User: What surface does this minibinder cover on its target, a MarR family DNA-binding transcriptional regulator from Clostridium?

Target: MYREISVLFSKFLDKYNNSIENKLKQENFIGLGASHFAILIGIIFSKEKRLCMKEIASFINKDKSTVTQLVNKLIRYDLIEKKYSESDKRMCYMMLSNKGRENEALFIKIYNESEAENNIITVEERQSIENIVKKLIISIE

Starting binder: SPLSPEAQKYLNYYKFNVSLYKKDQEYAKEHPEEKEQNEKDLKQAADAAKQNWKLFKEAVRAGQ

In silico complex, binder last:
Amino acid sequence: MYREISVLFSKFLDKYNNSIENKLKQENFIGLGASHFAILIGIIFSKEKRLCMKEIASFINKDKSTVTQLVNKLIRYDLIEKKYSESDKRMCYMMLSNKGRENEALFIKIYNESEAENNIITVEERQSIENIVKKLIISIE
Amino acid sequence: SPLSPEAQKYLNYYKFNVSLYKKDQEYAKEHPEEKEQNEKDLKQAADAAKQNWKLFKEAVRAGQ
């Protein structure tokens, strides 16, 4: 059971990641993948339109060096910018740059297209899958 | 003749890809520990620039 489920999850993630990358390429965002896109969408839909590095690392489930590489590329591609906290010199927040905000509607469009591709399952089925996957993740610790 | 909207689009994409290649070059000099990823990023930006330049030339010819 776990071998077959593991293969299915791997296939799903590959297809999802490729779909996001292709949608980004169509809009000339070359060299950006699903993890970069997840950071952008995470910022756009956050309550304060910003995320700290800890929040990014937790939510995309990548090691610290990978998160740093992803964030640095988004910064040098002028899609996000770093703002430092005056109350904590080591604390900083990631938010959309001016160019990132000019493309916010486009990123939301790509997100909505990705969600539309998943409409073949019901809301109840999506919730059930989420709950099952969470149980599996906890069981494997 | 002025550029068609399609030709202008690919020219803008080309210019953007070239700007990213330059940013990737500067980053690579500052981060030699990321050599494999830096080479991949440079290749991706260069390949995109090549493709968009080709599409630009094709769009110019089609508008004649």
């Amino acid at each position: 059971m776990y071998r077959e489920i593991s293969v299915l999850f791997s296939k799903f993630l590959d297809k999802y990641n490729n779909s996001i990358e292709n949608k980004l390429k169509q809009e000339n965002f070359i060299g950006l993948g699903a993890s970069h896109f997840a950071i952008l969408i995470g910022i756009i839909f956050s309550k304060e339109k910003r995320l700290c590095m800890k929040e990014i690392a937790s939510f995309i489930n990548k090691d610290k060096s990978t998160v740093t590489q992803l964030v640095n590329k988004l910064i040098r591609y002028d899609l996000i910018e770093k703002k430092y906290s005056e109350s904590d010199k080591r604390m900083c927040y990631m938010m959309l740059s001016n160019k990132g905000r000019e493309n916010e509607a486009l990123f939301i469009k790509i997100y909505n297209e990705s969600e539309a591709e998943n409409n073949i399952i019901t809301v109840e089925e999506r919730q059930s899958i989420e709950n099952i996957v969470k149980k599996l993740i906890i069981s494997i610790e | 003749s002025p550029l068609s909207p399609e030709a202008q689009k690919y020219l803008n994409y080309y210019k953007f890809n070239v700007s990213l290649y330059k940013k990737d070059q500067e980053y690579a000099k500052e981060h030699p520990e990321e050599k494999e990823q830096n080479e991949k990023d440079l290749k991706q930006a260069a390949d995109a620039a090549k493709q968009n330049w080709k599409l630009f030339k094709e769009a110019v010819r089609a508008g004649q």

Advisor: Its two helices cover a target loop bearing N28 and I30, and a target helix presenting Q69, N72, the positively charged K73 and R76, and the aromatic Y77. All structures and outcomes here are computed, with each verdict resting on a predicted interface score rather than an experiment.

User: Each step builds on the best design so far. What does Q44T do?

Advisor: Binder Q44, on the second helix, grazes target I30, G31 and K73. The substitution is expected to enhance affinity and is kept. Threonine only brushes I30 and G31, but binder L20 now rests against I30, so the shorter side chain may let the loop settle closer.

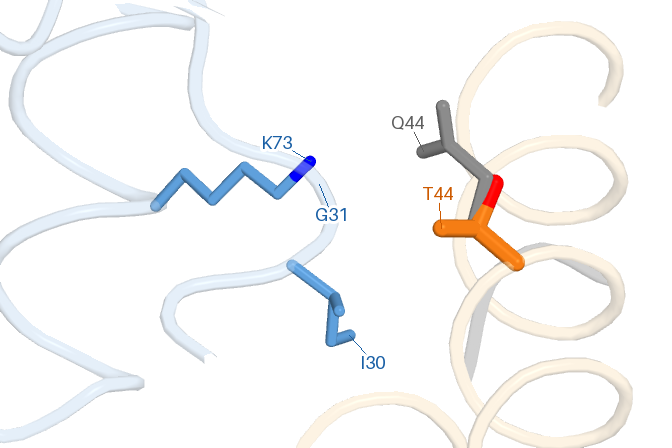
Q44T beside target I30, G31 and K73, with the old side chain gray, the new one orange and target residues blue. Here and below, any dashes link polar atoms that lie close in one sampled model; a bond that most other predictions lack is treated as absent in the text.

User: And Q51R?

Advisor: Binder Q51, further along that helix, has no stable target contact. The score is essentially unchanged, so glutamine stays. Arginine finds no lasting partner either.

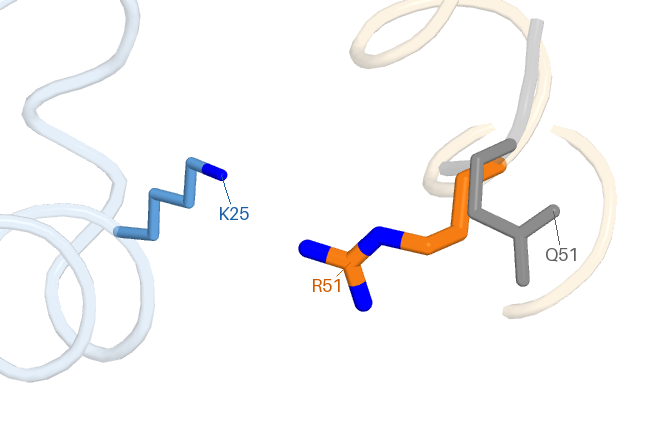
Q51R with target K25.

User: What about D47R?

Advisor: Binder D47 also lacks a steady partner. Predicted affinity stays level, and aspartate remains. Arginine does not engage the target, and a new hydrogen bond from binder K23 to the backbone of target R76 brings no clear benefit.

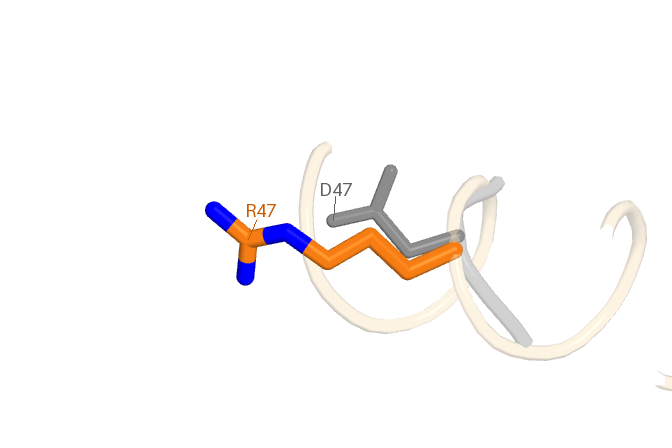
D47R, with no target residue near enough to draw.

User: How does K23Y fare?

Advisor: Binder K23, on the first helix, lightly touches target R76, Y77 and D78. Tyrosine is far inferior by the score. The binder has no reliable placement, perhaps because a bulky ring fits this edge poorly.

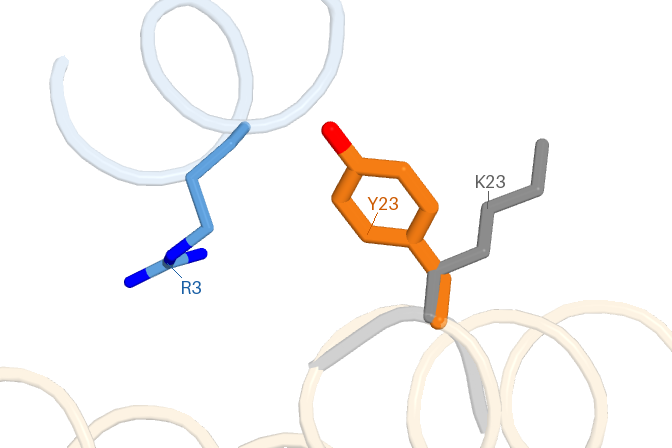
K23Y with target R3, the old binder overlaid on the new pose.

User: What happens with A45P?

Advisor: Binder A45, within the second helix, skims target I30. Proline is expected to reduce affinity. It brushes target Y77 and some new packing appears, but binder N17 and N52 lose their hydrogen bonds to target N28, and binder L20 leaves I30. Proline probably distorts the helix.

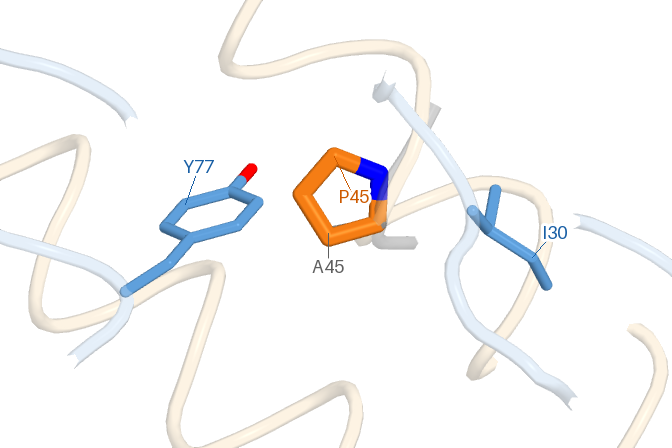
A45P with target I30 and Y77.

User: And D24L?

Advisor: Binder D24 forms a salt bridge with target R76 and a hydrogen bond with target Y77. Leucine is expected to reduce affinity sharply. No dependable pose emerges, plausibly because a hydrocarbon side chain can supply neither interaction.

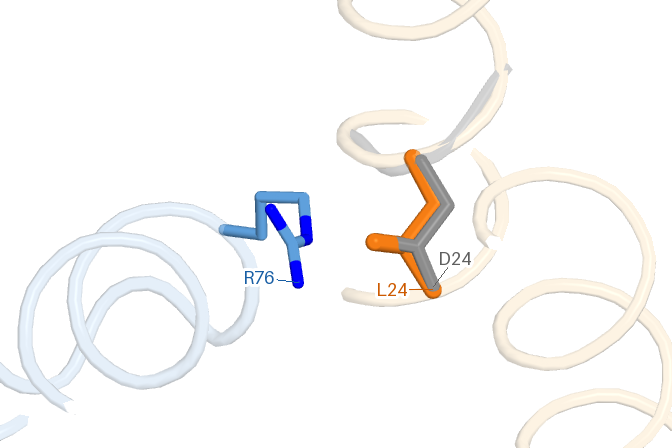
D24L with target R76, the old binder overlaid on the new pose.

User: What about Y13L+Y27N+E34D+D41P?

Advisor: Binder Y13 contacts target N28, Y27 lies against target N72 and R76, the loop residue E34 meets target Q69, and D41 pairs with target K73 and R76. This step is far inferior by the score. Its pose is uncertain; losing two rings and putting proline in place of a helical acid could each contribute.

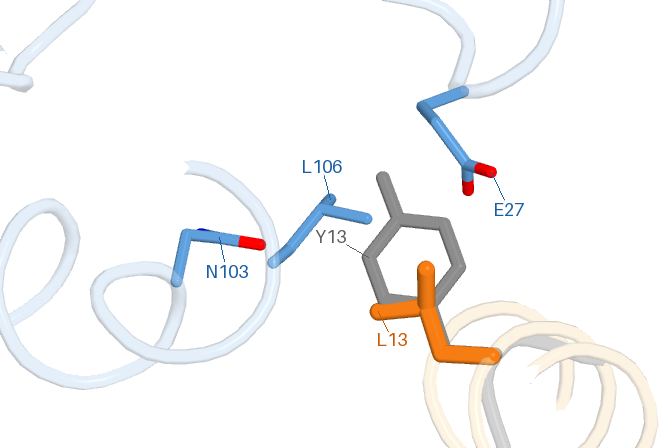
Y13L with target E27, N103 and L106, the old binder overlaid on the new pose.

User: And N17Y+D24L+D41R+A48F?

Advisor: Binder N17 hydrogen-bonds to target N28, both acids pair with the target's basic patch, and A48 sits against target I30. The combination is expected to reduce affinity greatly, and the binder cannot be placed with confidence. D24L is already damaging alone, and arginine may repel the patch, so little can be inferred about the other two.

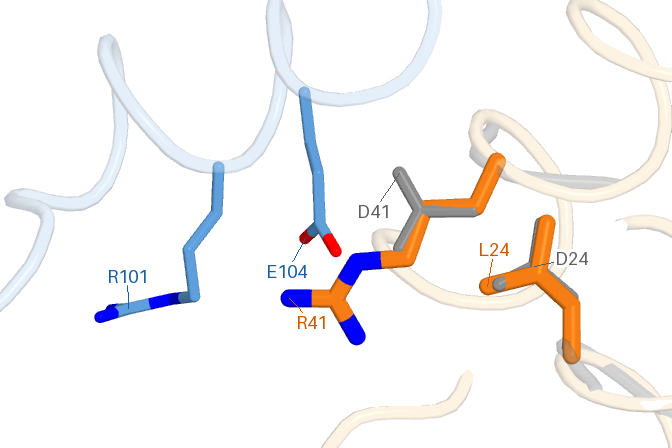
D41R+D24L with target R101 and E104, the old binder overlaid on the new pose.

User: What does K23I+Y27F do?

Advisor: Binder K23 grazes target R76, while Y27 leans on target R76 and N72 and hydrogen-bonds to the latter. The pair is inferior by the score. Both new side chains pack against R76, but the N72 contacts vanish, suggesting that the tyrosine hydroxyl is useful.

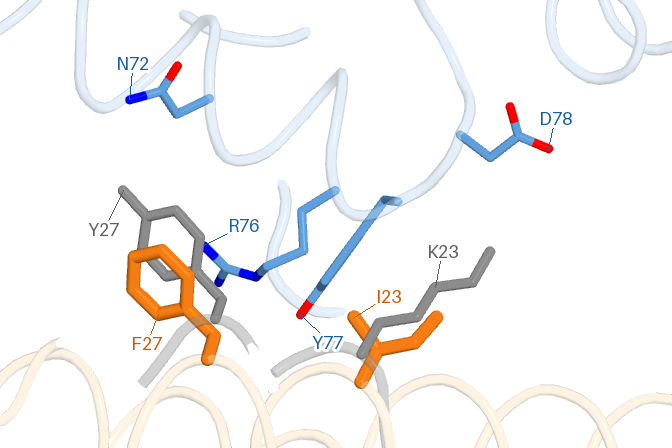
K23I+Y27F with target N72, R76, Y77 and D78.

User: How about L20Y+Y27F+D41N+N52T?

Advisor: Binder L20 touches target I30 and Y77, Y27 and N52 hydrogen-bond to target N72 and N28 respectively, and D41 bridges target K73 and R76. The set is far inferior by the score. Y20 gains a hydrogen bond to target K99, but F27 and T52 lose theirs, and N41 offers only a hydrogen bond to K73. The missing salt bridges may explain part of the drop.

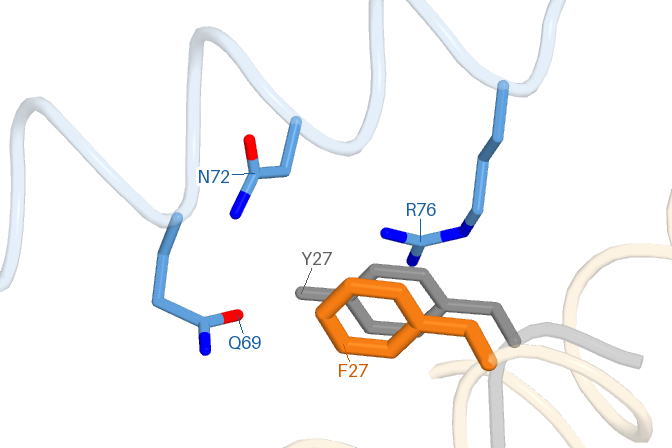
Y27F with target Q69, N72 and R76.

User: And D41Q alone?

Advisor: Binder D41 reaches from the second helix to target K73 and R76. Glutamine is expected to reduce affinity severely. The pose becomes unreliable, which, alongside the other replacements here, suggests that this patch needs a negative charge.

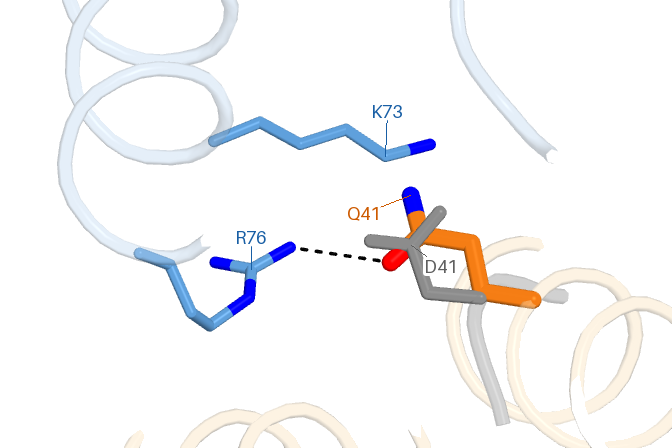
D41Q with target K73 and R76.

User: What about Y13W+F16G+N52S+G63S?

Advisor: Binder Y13 and N52 hydrogen-bond with target N28, F16 grazes it, and G63 has no steady partner. This step is superior by the score and becomes the best design so far. W13 spreads across target E27 and N28, S52 only brushes N28, and G16 and S63 make no lasting contact. The broader ring may help, though no substitution is isolated.

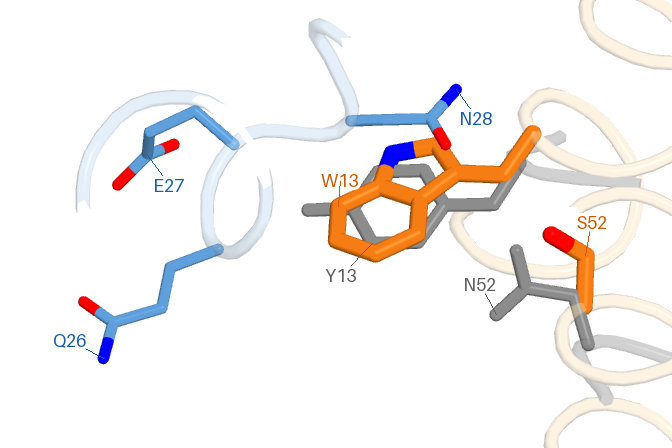
Y13W+N52S with target Q26, E27 and N28.

User: And G16F+N17Y?

Advisor: On the binder's first helix, G16 has no partner and N17 hydrogen-bonds to target N28. The pair is expected to enhance affinity and is carried forward. F16 packs against target Y77, while Y17 hydrogen-bonds to the target backbone at N28 and I30. Binder W13 shifts from target E27 to F29, and binder L20 and K23 meet target R76, though binder D24 lets go of Y77. Together, the rings seem to tie the binder to both loop and helix.

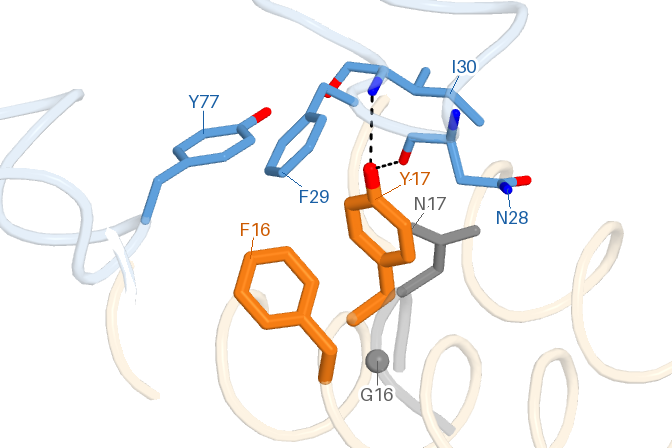
G16F+N17Y with target N28, F29, I30 and Y77.

User: How does F16M+Y27W+E34A+T44Q fare?

Advisor: These binder residues rest on target Y77, N72 with R76, Q69, and I30, respectively. The result is far inferior by the score. Q44 gains a hydrogen bond to target K73, but M16 leaves Y77, W27 loses the N72 hydrogen bond, and A34 scarcely reaches Q69. The losses probably add up.

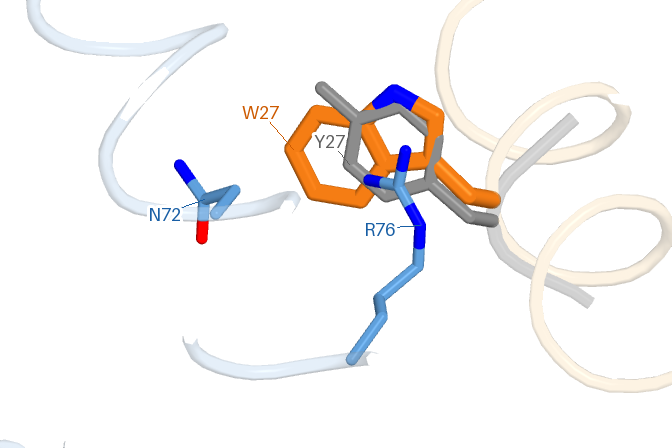
Y27W with target N72 and R76.

User: What about F16N+K23R+D24E+A48K?

Advisor: Binder F16 covers target Y77, K23 and D24 hold target R76, and A48 meets target I30. The set is expected to reduce affinity greatly, leaving no trustworthy pose. Positions 23 and 24 keep their charges, so altered reach or polar groups at packing sites may be responsible.

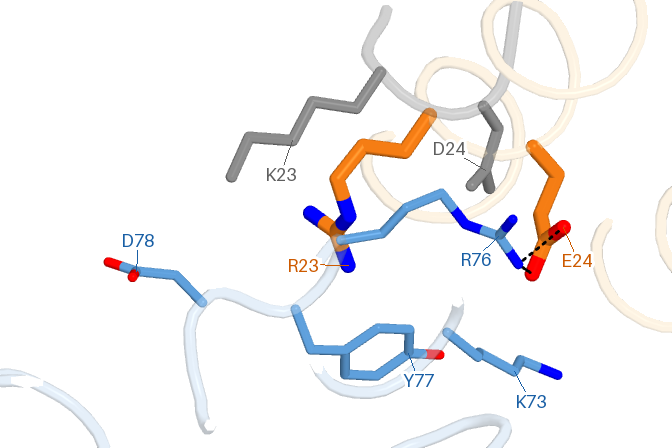
K23R+D24E with target K73, R76, Y77 and D78.

User: And F16L+T44S?

Advisor: Binder F16 and T44 lie against target Y77 and I30. This step is inferior by the score. L16 merely skims target N28 and K99, and S44 skims target I30 and G31. Binder Y17 gains loop contacts, but the smaller side chains apparently fill the interface less well.

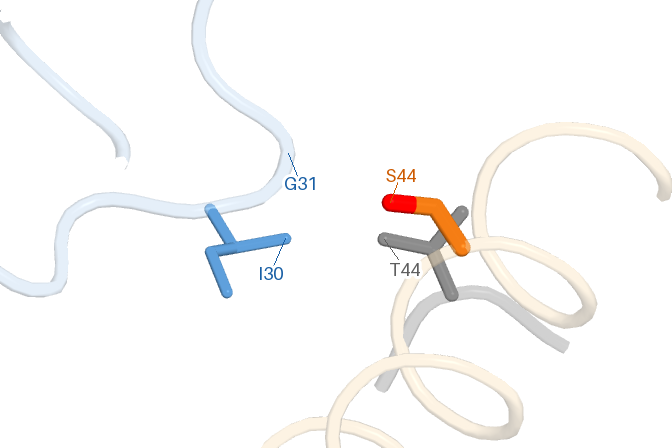
T44S with target I30 and G31.

User: What does F16R+Y17Q+L20V+K23Q do?

Advisor: Binder Y17 bonds to the target loop's backbone, while F16, L20 and K23 cover target R76 and Y77. The change is expected to reduce affinity steeply. R16 and Q17 hydrogen-bond to the loop, but the pose shifts and packing on target N72 and Q69 is lost. Extra polar bonds seem a poor trade for that fit.

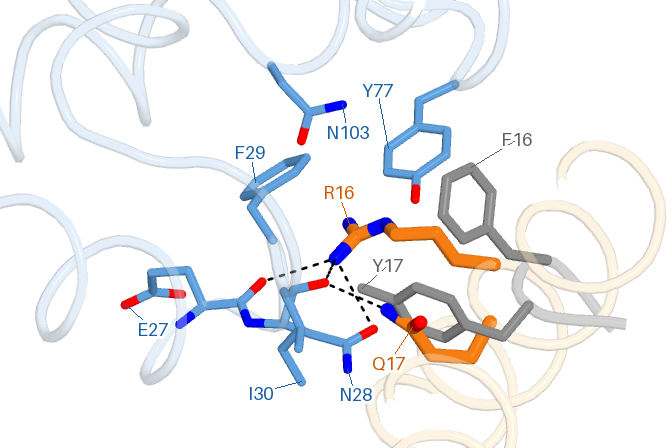
F16R+Y17Q with target E27, N28, F29, I30, Y77 and N103.

User: How about L20I+K23E?

Advisor: Binder L20 contacts target R76 and Y77, and K23 hydrogen-bonds to the R76 backbone. The pair is inferior by the score. I20 retains only Y77, while E23 touches R76 without that bond, so a looser hold on the arginine is a likely cause.

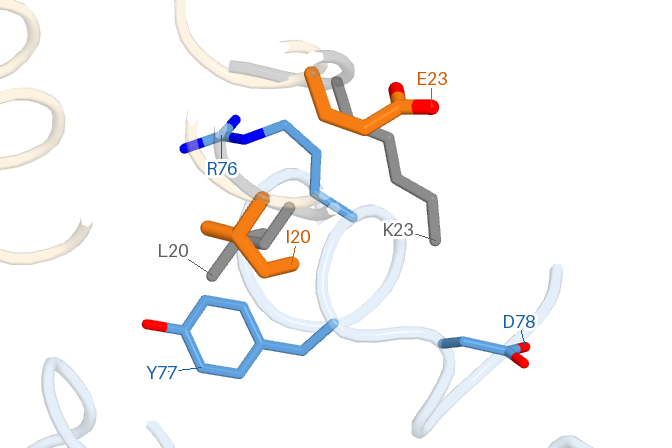
L20I+K23E with target R76, Y77 and D78.

User: And N12D+Y17N+Q37E+T44Q?

Advisor: Binder N12 has no steady partner, Y17 bonds to the target loop, Q37 grazes target K73, and T44 meets target I30. The set is far inferior by the score. D12 stays unengaged, N17 bonds to target N28, E37 brushes target Q69, and Q44 moves onto target G31. Reverting positions 17 and 44 may be the main cost.

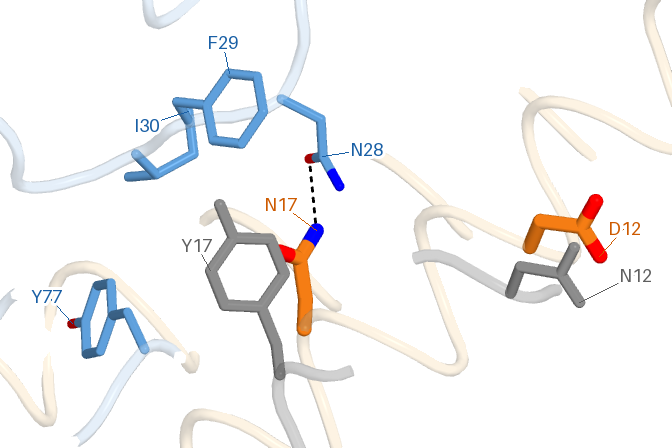
N12D+Y17N with target N28, F29, I30 and Y77.

User: Which design is best overall?

Advisor: It carries Y13W+N17Y+Q44T+N52S+G63S, with F16 restored. It is far superior to the start by the score, and its interface is confidently predicted.

Final binder: SPLSPEAQKYLNWYKFYVSLYKKDQEYAKEHPEEKEQNEKDLKTAADAAKQSWKLFKEAVRASQ

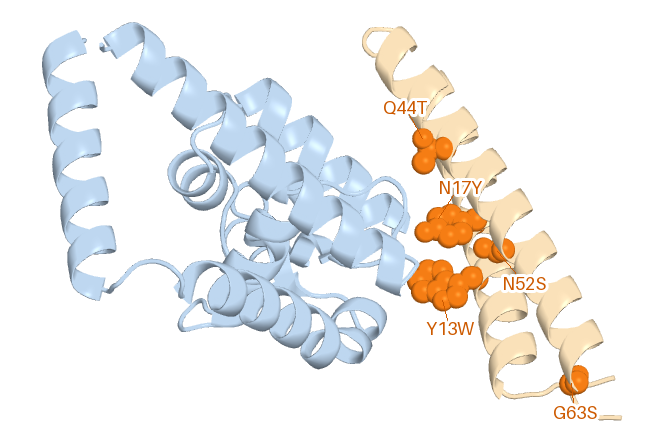
The final complex, with the target pale blue, the binder pale orange and side chains that differ from the start as orange spheres.

User: What does this target want from a binder?

Advisor: The predictions favor aspartates at binder positions 24 and 41, facing target R76 and K73; replacing either alone with a neutral residue is very costly. Around them, they favor binder F16 and L20 against target Y77, binder K23 at the R76 backbone, and binder Y27 hydrogen-bonding to target N72.

Along the target loop from N28 to I30, they favor a broad ring at binder position 13, a tyrosine reaching the backbone from 17, and compact threonine and alanine at 44 and 48. Most of these preferences beyond the acids come from combined substitutions, so they are less certain. Binder positions 47 and 51 tolerate arginine without gain. The predictions argue against proline in the second helix, tyrosine at 23, and giving up close packing for extra polar contacts.